A glutamate partway along a helix sits at the centre of this site, flanked by more acids, small hydrophobic side chains and arginines. The target is a HicB-like antitoxin domain-containing protein from unclassified Betaproteobacteria, and the binder is an antibody Fv. Every structure and outcome here is a model's prediction, with no binding measured.

Target: MDRPVVSLTAVFLKGKHGGYVGFVEELPNVNSQGQTIDEARDNLQRLAAVVFEEERAQSAELLEGKDVVREQFQVEIPRA

Starting design: VH: EVQLQQSGPVLVKPGASVKISCKASGYNFTFGPIHWVRQSNGKSLEWIGRILPRDSDTSYKHNFKDKASLTVDKSSSTAYMELHSLTSEDSAVYYCARLMLAYWGQGTTLTVSS VL: QAVVTQESALTTSPGETVTLTCRSSTGAITTDNYANWVQEKPDHLFTGLIAGTTTRVPGVPARFSGSLIGDKAALTITGAQTEDEAIYFCALRYSKNWVFGGGTKLTVL

Structure prediction before any mutation:
């Protein structure tokens, strides 16, 4: 099964006590950290993937036993 | 980072009820479910149910729906599992988990003994 | 109810590649089963390794990978380390429920 891909914006900044904090600008509750930007990015990407998998699982639960129509659609996300 | 801190071990007599807590930190408490799992003496893991902290919506495995009651307190970022009508068969280590089963609490040992 | 089956025990050596498998009684495992792999170390320490079939949880070493192989879910440890000696559980989602396998005891000698 093909994995959907969504383009999001990662933001990285220096942490208070060294290292880096990264977060998804569109979903800032998705955040992580690392000693380098590369580490923070990897952790952020993996956390975001887990969050999307969790949301997909919750959606499947909501839809259990229902007759549904699926379609793809796209939305523009306002620029910051 | 994502952390789950559970309440300490409990020793009770058959027929009692207990309430186990799971304090979440490092991730938005209201974002996504908190799962509860137990490990019975000797190995097996059983999923008990989950609660959505945002609206307290619950879902239970069938054999636990009269055994467990899940609640949350959003102001303290804490989930609770109350276990009812305990028997020795309920002796186990109980865990909370989040983000599917990616992050786990340290476990709460429940001993039900006459 | 679905039964999830794992090898009861496997032995490997440091530096070797080992693959643990997870089988569903209901048929082929797909990404809709959201296979998770969880490591149990002594004193009841549980750590998530793989979420949703292939996604490595933040902070988990790169030697751990998850995949689907044939009808099974798989956890592969590429270059096993002595600290990887542990019990490994898979968990599969069926509708509203999660079902755990019996766990694989991995020994690293």
């Amino acid at each position: 099964m093909d994995r959907p891909v969504v383009s999001l914006t990662a933001v990285f900044l220096k942490g208070k006590h060294g290292g880096y904090v990264g977060f998804v600008e569109e979903l800032p509750n998705v955040n992580s950290q690392g000693q380098t930007i590369d580490e923070a990015r990897d952790n952020l990407q993996r956390l975001a993937a887990v969050v999307f998998e969790e949301e997909r699982a919750q959606s499947a639960e909501l839809l259990e036993g229902k007759d549904v129509v699926r379609e793809q659609f796209q939305v523009e996300i306002p620029r910051a | 980072e994502v952390q789950l801190q559970q309440s300490g071990p409990v020793l009770v007599k058959p027929g009692a009820s207990v309430k186990i807590s799971c304090k979440a930190s490092g991730y938005n408490f209201t974002f996504g479910p908190i799962h509860w799992v137990r490990q019975s003496n000797g190995k097996s893991l059983e999923w008990i149910g989950r609660i959505l902290p945002r609206d307290s919506d619950t879902s239970y495995k069938h054999n636990f729906k009269d055994k467990a009651s899940l609640t949350v307190d959003k102001s303290s970022s804490t989930a609770y599992m109350e276990l009812h009508s305990l028997t020795s068969e309920d002796s186990a280590v109980y865990y909370c988990a989040r983000l599917m089963l990616a992050y786990w609490g340290q476990g709460t040992t429940l001993t039900v003994s006459s | 109810q679905a039964v999830v089956t794992q090898e009861s025990a496997l032995t490997t050596s440091p530096g070797e590649t080992v693959t643990l498998t997870c089988r569903s009684s209901t048929g082929a495992i797909t990404t809709d089963n959201y296979a998770n792999w969880v490591q149990e170390k002594p004193d009841h320490l549980f750590t998530g390794l793989i979420a949703g079939t292939t996604t490595r949880v933040p902070g988990v070493p790169a030697r751990f990978s998850g995949s689907l192989i044939g009808d099974k879910a798989a956890l592969t440890i590429t270059g096993a380390q002595t600290e990887d000696e542990a019990i490994y559980f898979c968990a599969l989602r069926y509708s509203k429920n999660w079902v755990f396998g019996g766990g694989t005891k991995l020994t690293v000698l």

Numbering runs sequentially along each chain rather than following an antibody scheme. Binder residues are marked heavy or light; all others belong to the target. Each variant is built on, and compared with, the running best, initially the starting design.

## Variant 1: heavy N28Y/P33H/L99I

Heavy Asn28 in CDR-H1 rests against Asn29, heavy Pro33 against Glu54 and Gln58, and heavy Leu99 in CDR-H3 grazes Leu47, Val50, Val51 and Glu54. The variant comes out behind in the prediction. The model cannot place it reliably, and no single substitution can be blamed.

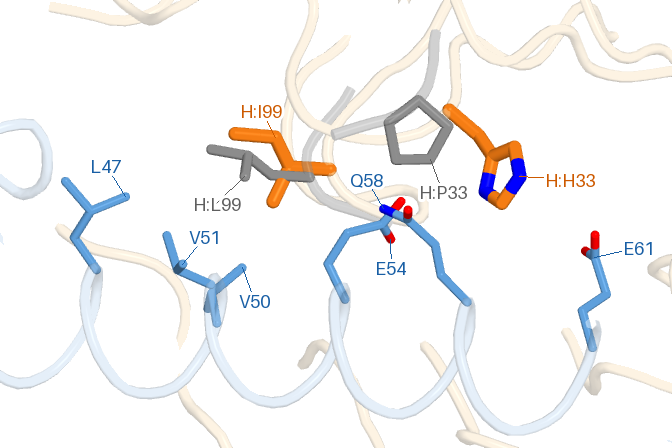
Heavy P33H/L99I near Val50, Val51, Glu54 and Gln58, with old side chains gray, new ones orange and target residues blue. Each close-up shows one of several predicted models, with close polar atoms joined by dashes; only those that persist from model to model count as bonds in the text.

## Variant 2: light S95D

Light Ser95 in CDR-L3 hydrogen-bonds to Glu64. Predicted affinity is essentially unchanged, and serine stays. The aspartate touches Glu64 but sets acid beside acid, which suggests that the hydrogen bond contributes little.

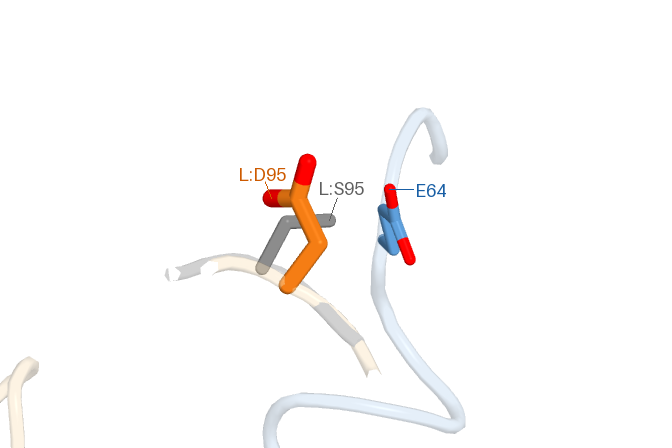
Light S95D beside Glu64.

## Variant 3: light P58L

Light Pro58 in CDR-L2 nestles against Asn43, Arg46 and Leu47. Predicted affinity falls, and the binding arrangement becomes uncertain. Proline's compact ring may fit the helix and hold the loop in a way leucine cannot.

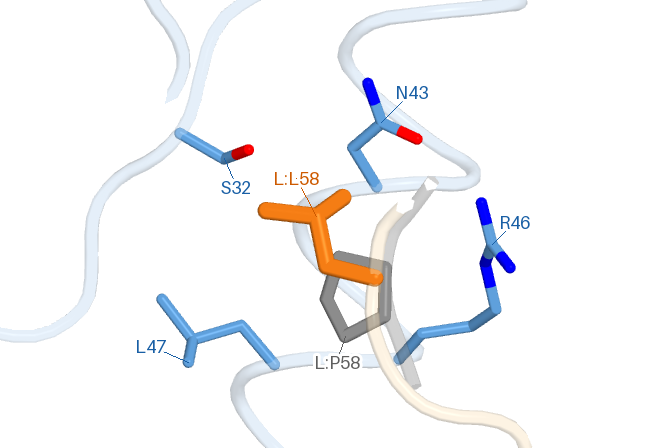
Light P58L with Asn43, Arg46 and Leu47.

## Variant 4: heavy M100A

Heavy Met100 in CDR-H3 lies against Glu53 and Glu54, and its backbone hydrogen-bonds to Glu54. The variant is predicted to bind worse. No dependable complex emerges, perhaps because alanine is too short to cover the glutamates' carbon stems.

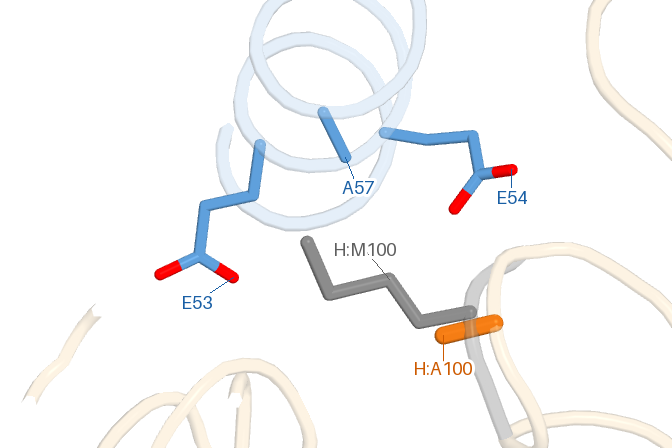
Heavy M100A with Glu53, Glu54 and Ala57.

## Variant 5: heavy P33L, light A51Y/K96E

Heavy Pro33 contacts Glu54 and Gln58, light Ala51 in the framework contacts Val50, and light Lys96 lies on Glu61. Predicted affinity decreases sharply, with no settled placement. Crowding at Val50 and repulsion from Glu61 are both plausible, but these causes cannot be separated.

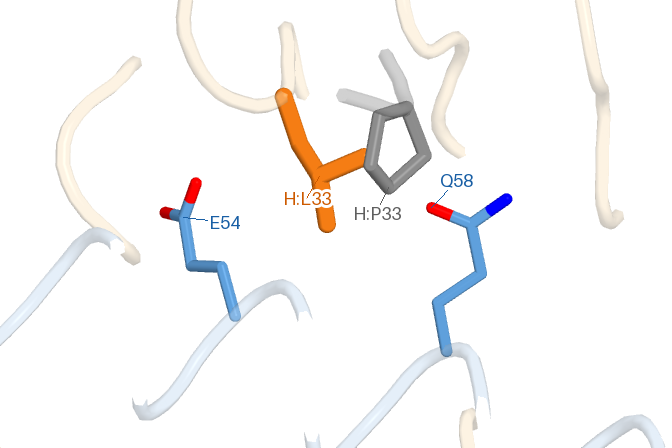
Heavy P33L with Glu54 and Gln58.

## Variant 6: heavy M100L

Heavy Met100, again, packs against Glu53 and Glu54. Predicted affinity rises, and this becomes the running best. Leucine keeps the packing and the backbone hydrogen bond. Elsewhere, light Tyr34 gains a hydrogen bond to the Ala57 backbone, while heavy Asn28 stops packing against Asn29. A less flexible side chain of similar size may fill the space at lower entropic cost.

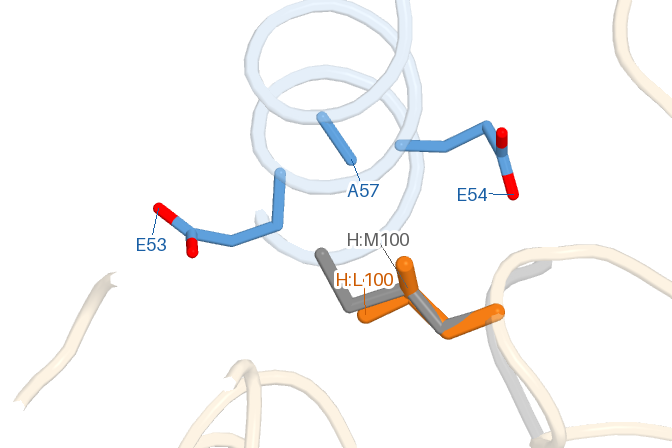
Heavy M100L with Glu53, Glu54 and Ala57.

## Variant 7: heavy N28D/S59I, light T31D

In the running best, heavy Asn28 makes a backbone hydrogen bond with Asn29, heavy Ser59 has no lasting contact, and light Thr31 in CDR-L1 makes a backbone hydrogen bond with Arg56. The variant comes out ahead in the prediction, and all three substitutions are carried forward. Light Asp31 retains its bond and adds a salt bridge to Arg3, while heavy Asp28 and heavy Ile59 only brush Asn29 and Glu61, respectively. The bridge is an attractive explanation, although this variant does not isolate it.

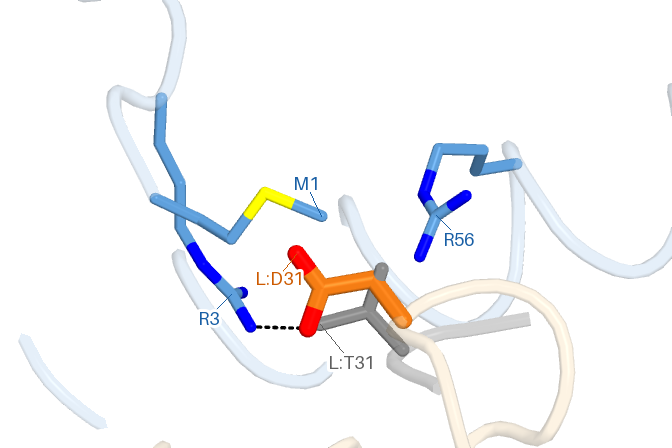
Light T31D with Met1, Arg3 and Arg56.

## Variant 8: heavy L100M, light A51T/T55D

Heavy Leu100 covers Glu53 and Glu54, light Ala51 touches Val50, and light Thr55 touches Ala49 and Val50. The variant is predicted to bind much worse. Methionine keeps leucine's contacts, but both light positions leave Val50. Light Thr51 hydrogen-bonds to Glu53, and light Asp55 sits near that same acid while pairing with Arg3, which light Asp31 loses. Lost packing, repulsion and the return to methionine may all contribute.

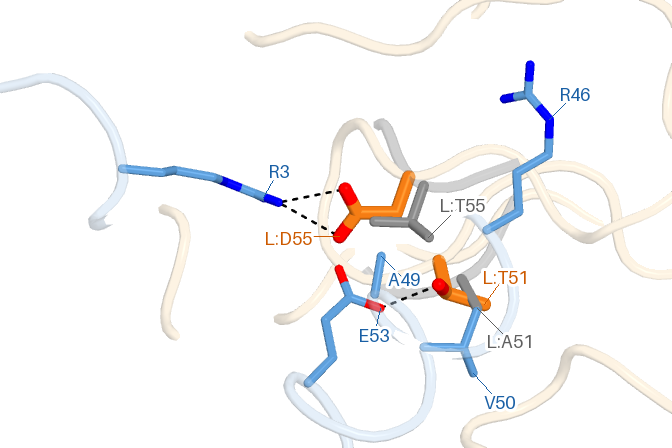
Light A51T/T55D with Arg3, Ala49, Val50 and Glu53.

## Variant 9: light D31E

Light Asp31 pairs with Arg3 and bonds through backbone to Arg56. Predicted affinity holds about level, so aspartate remains. Glutamate preserves both interactions and reaches Met1, and light Thr55 gains a hydrogen bond to Arg3. The longer acid also approaches Glu53, possibly cancelling those gains.

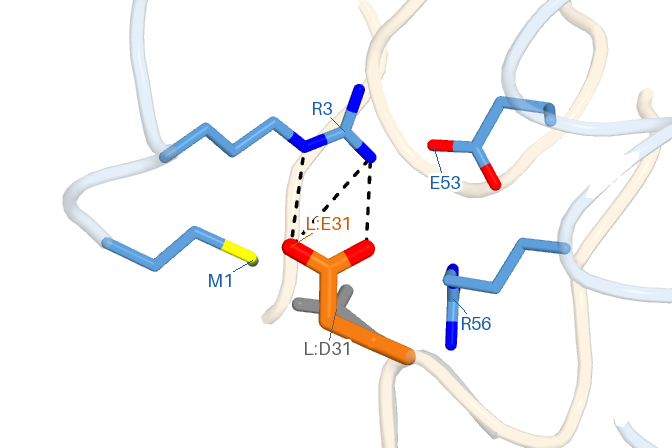
Light D31E with Met1, Arg3, Glu53 and Arg56.

## Variant 10: heavy L100A

Heavy Leu100 rests on Glu53 and Glu54. With alanine, predicted affinity falls steeply. The model again finds no convincing arrangement, suggesting that this position needs side-chain bulk as well as its backbone bond.

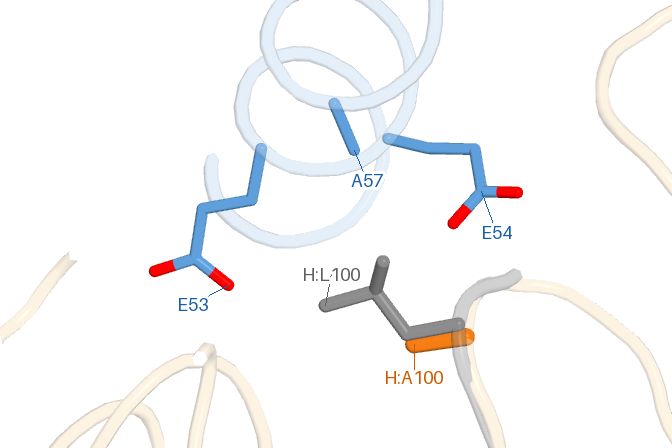
Heavy L100A with Glu53, Glu54 and Ala57.

## Variant 11: heavy L100Y

Tyrosine replaces the same leucine against Glu53 and Glu54. This variant comes out far behind in the prediction. Its contacts cannot be read reliably, but a rigid aromatic ring may exceed the space available.

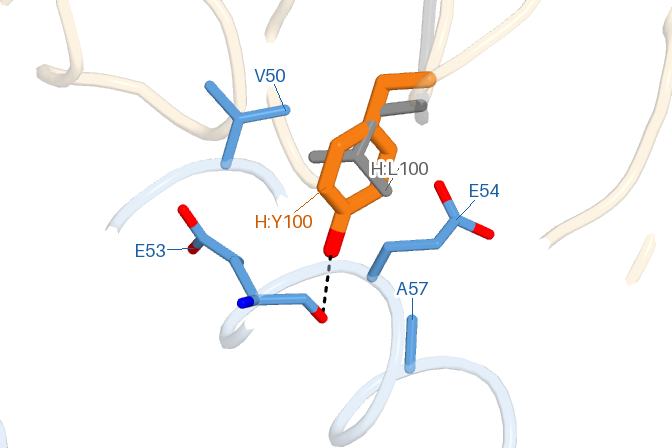
Heavy L100Y with Val50, Glu53, Glu54 and Ala57.

## Variant 12: heavy D28Y

Heavy Asp28 only skims Asn29. Predicted affinity decreases. Tyrosine packs against Asn29 and heavy Leu99 settles onto Val51 and Glu54, while heavy Phe31 loses Glu54. These contacts do not clearly explain the decline: added packing need not improve a design.

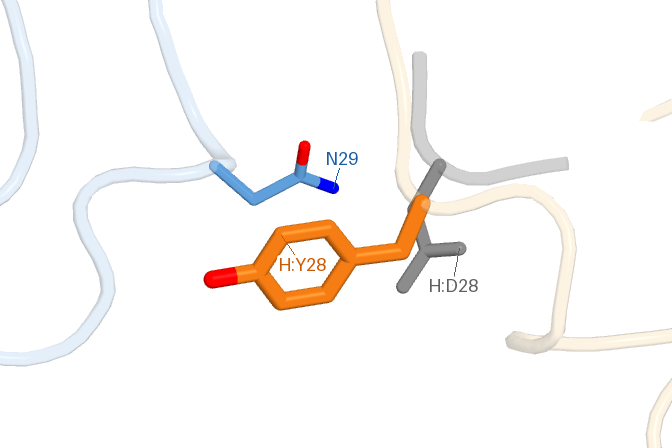
Heavy D28Y beside Asn29.

## Variant 13: heavy P33T, light P58W/R93I

Heavy Pro33 meets Glu54 and Gln58, light Pro58 meets Asn43, Arg46 and Leu47, and light Arg93 lies against Ala57 and hydrogen-bonds to its backbone. The variant is predicted to bind far worse, and its position on the target is unresolved. Tryptophan may overfill a spot that already disfavors leucine, though either other substitution could also matter.

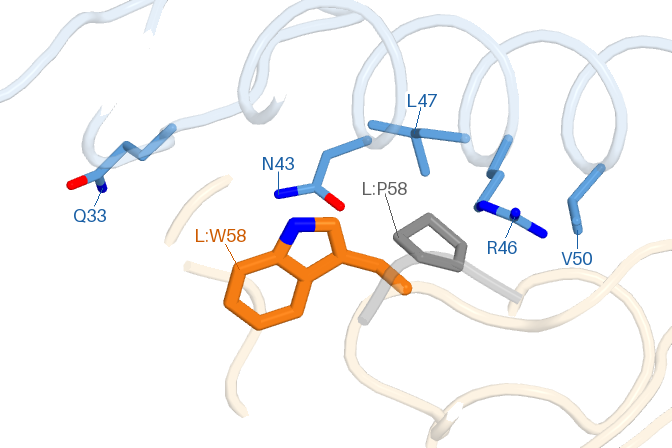
Light P58W with Asn43, Arg46, Leu47 and Val50.

## Variant 14: heavy L100R

Heavy Leu100, packed against the acidic Glu53 and Glu54, becomes arginine. Predicted affinity decreases greatly. No trustworthy complex forms despite the complementary charge. The position probably needs a snug nonpolar fit that a long, charged side chain cannot supply.

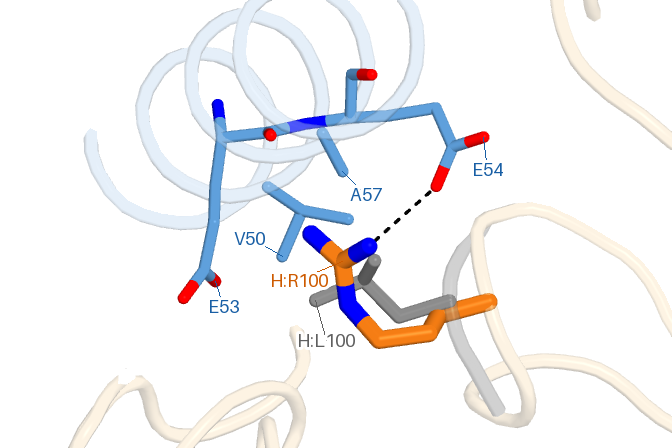
Heavy L100R with Val50, Glu53, Glu54 and Ala57.

## Variant 15: heavy P33L, light D31G/D32G

Heavy Pro33 touches Glu54 and Gln58. Light Asp31 pairs with Arg3 and bonds to Arg56, and light Asp32 pairs with Arg56. The variant comes out well behind in the prediction. Heavy Leu33 keeps proline's partners and adds a backbone bond to Glu54, but neither glycine holds the target. CDR-H1 contacts also shift from Val51 and Glu54 toward Asn29 and Val30. Losing the salt bridges is a likely cost, though leucine may share responsibility.

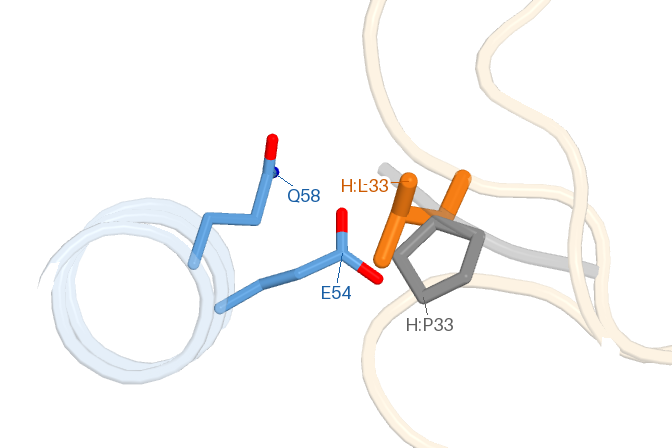
Heavy P33L with Glu54 and Gln58.

## Variant 16: heavy D28N/I59S, light D32G

Heavy Asp28 and heavy Ile59 have marginal contact with Asn29 and Glu61, respectively, and light Asp32 bridges to Arg56. Predicted affinity falls. Heavy Asn28 still just grazes Asn29, and heavy Ser59 and light Gly32 make no stable contact. Light Asp31 and light Tyr34 also lose hydrogen bonds to Arg56. This points to a loosened hold on that arginine, although the two reversions may contribute.

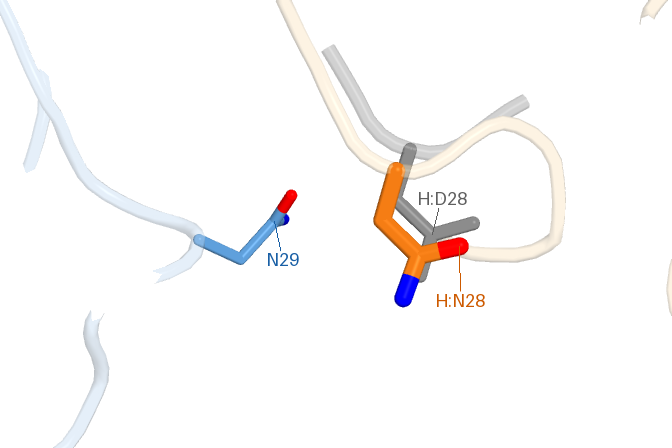
Heavy D28N beside Asn29.

## Variant 17: light R56E

Light Arg56 in CDR-L2 presses against the target's Arg46, bringing positive charges together. Predicted affinity increases, and the substitution is kept. Glutamate maintains the packing and forms a salt bridge with Arg46. Nearby, light Val57 gains a backbone bond to Arg46, and light Thr55 reaches Arg3 and Glu53. Exchanging repulsion for attraction probably lets the loop settle against the target.

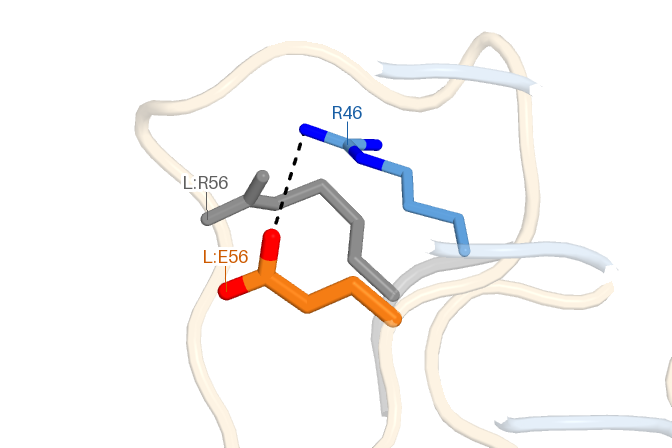
Light R56E beside Arg46.

## What this target wants

The best design overall is variant 17, which carries heavy N28D/S59I/M100L and light T31D/R56E. It is predicted to bind far better than the starting design, with moderate confidence in the modelled interface.

Final design: VH: EVQLQQSGPVLVKPGASVKISCKASGYDFTFGPIHWVRQSNGKSLEWIGRILPRDSDTIYKHNFKDKASLTVDKSSSTAYMELHSLTSEDSAVYYCARLLLAYWGQGTTLTVSS VL: QAVVTQESALTTSPGETVTLTCRSSTGAITDDNYANWVQEKPDHLFTGLIAGTTTEVPGVPARFSGSLIGDKAALTITGAQTEDEAIYFCALRYSKNWVFGGGTKLTVL

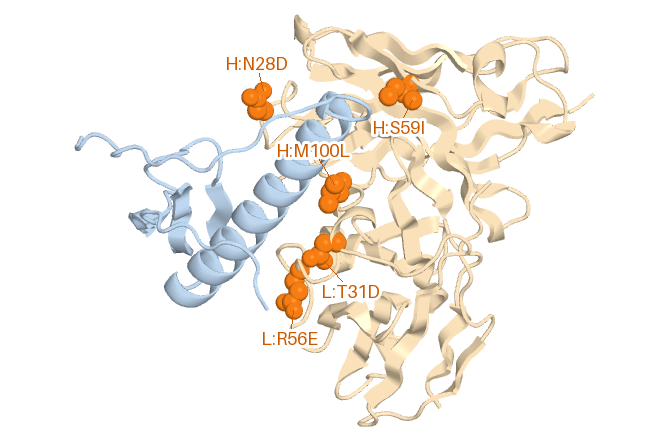
The final complex, with the target pale blue, the binder pale orange and the side chains that differ from the start as orange spheres.

The predictions favor a medium-sized nonpolar side chain at heavy 100, against Glu53 and Glu54. Leucine leads methionine, while alanine, tyrosine and arginine all fare poorly. They also favor acids facing the target's arginines: light Glu56 at Arg46 and, on less direct evidence, light Asp32 at Arg56 and either aspartate or glutamate at light 31 for Arg3.

Proline is preferred at light 58, against Asn43, Arg46 and Leu47. Heavy Pro33 on Glu54 and Gln58, light Ala51 and light Thr55 on Val50, and light Arg93 on Ala57 are sensible to retain, though they were only changed in combinations. Light Tyr34 and heavy Arg50 supply further modelled contacts, with Arg56 and Glu61 respectively, and light 95 accepts serine or aspartate.

The predictions argue against a positive charge facing Arg46, tyrosine at heavy 28, larger side chains at light 58, and stripping the acids from CDR-L1. Here, a complementary charge appears to help only where the side chain also fits.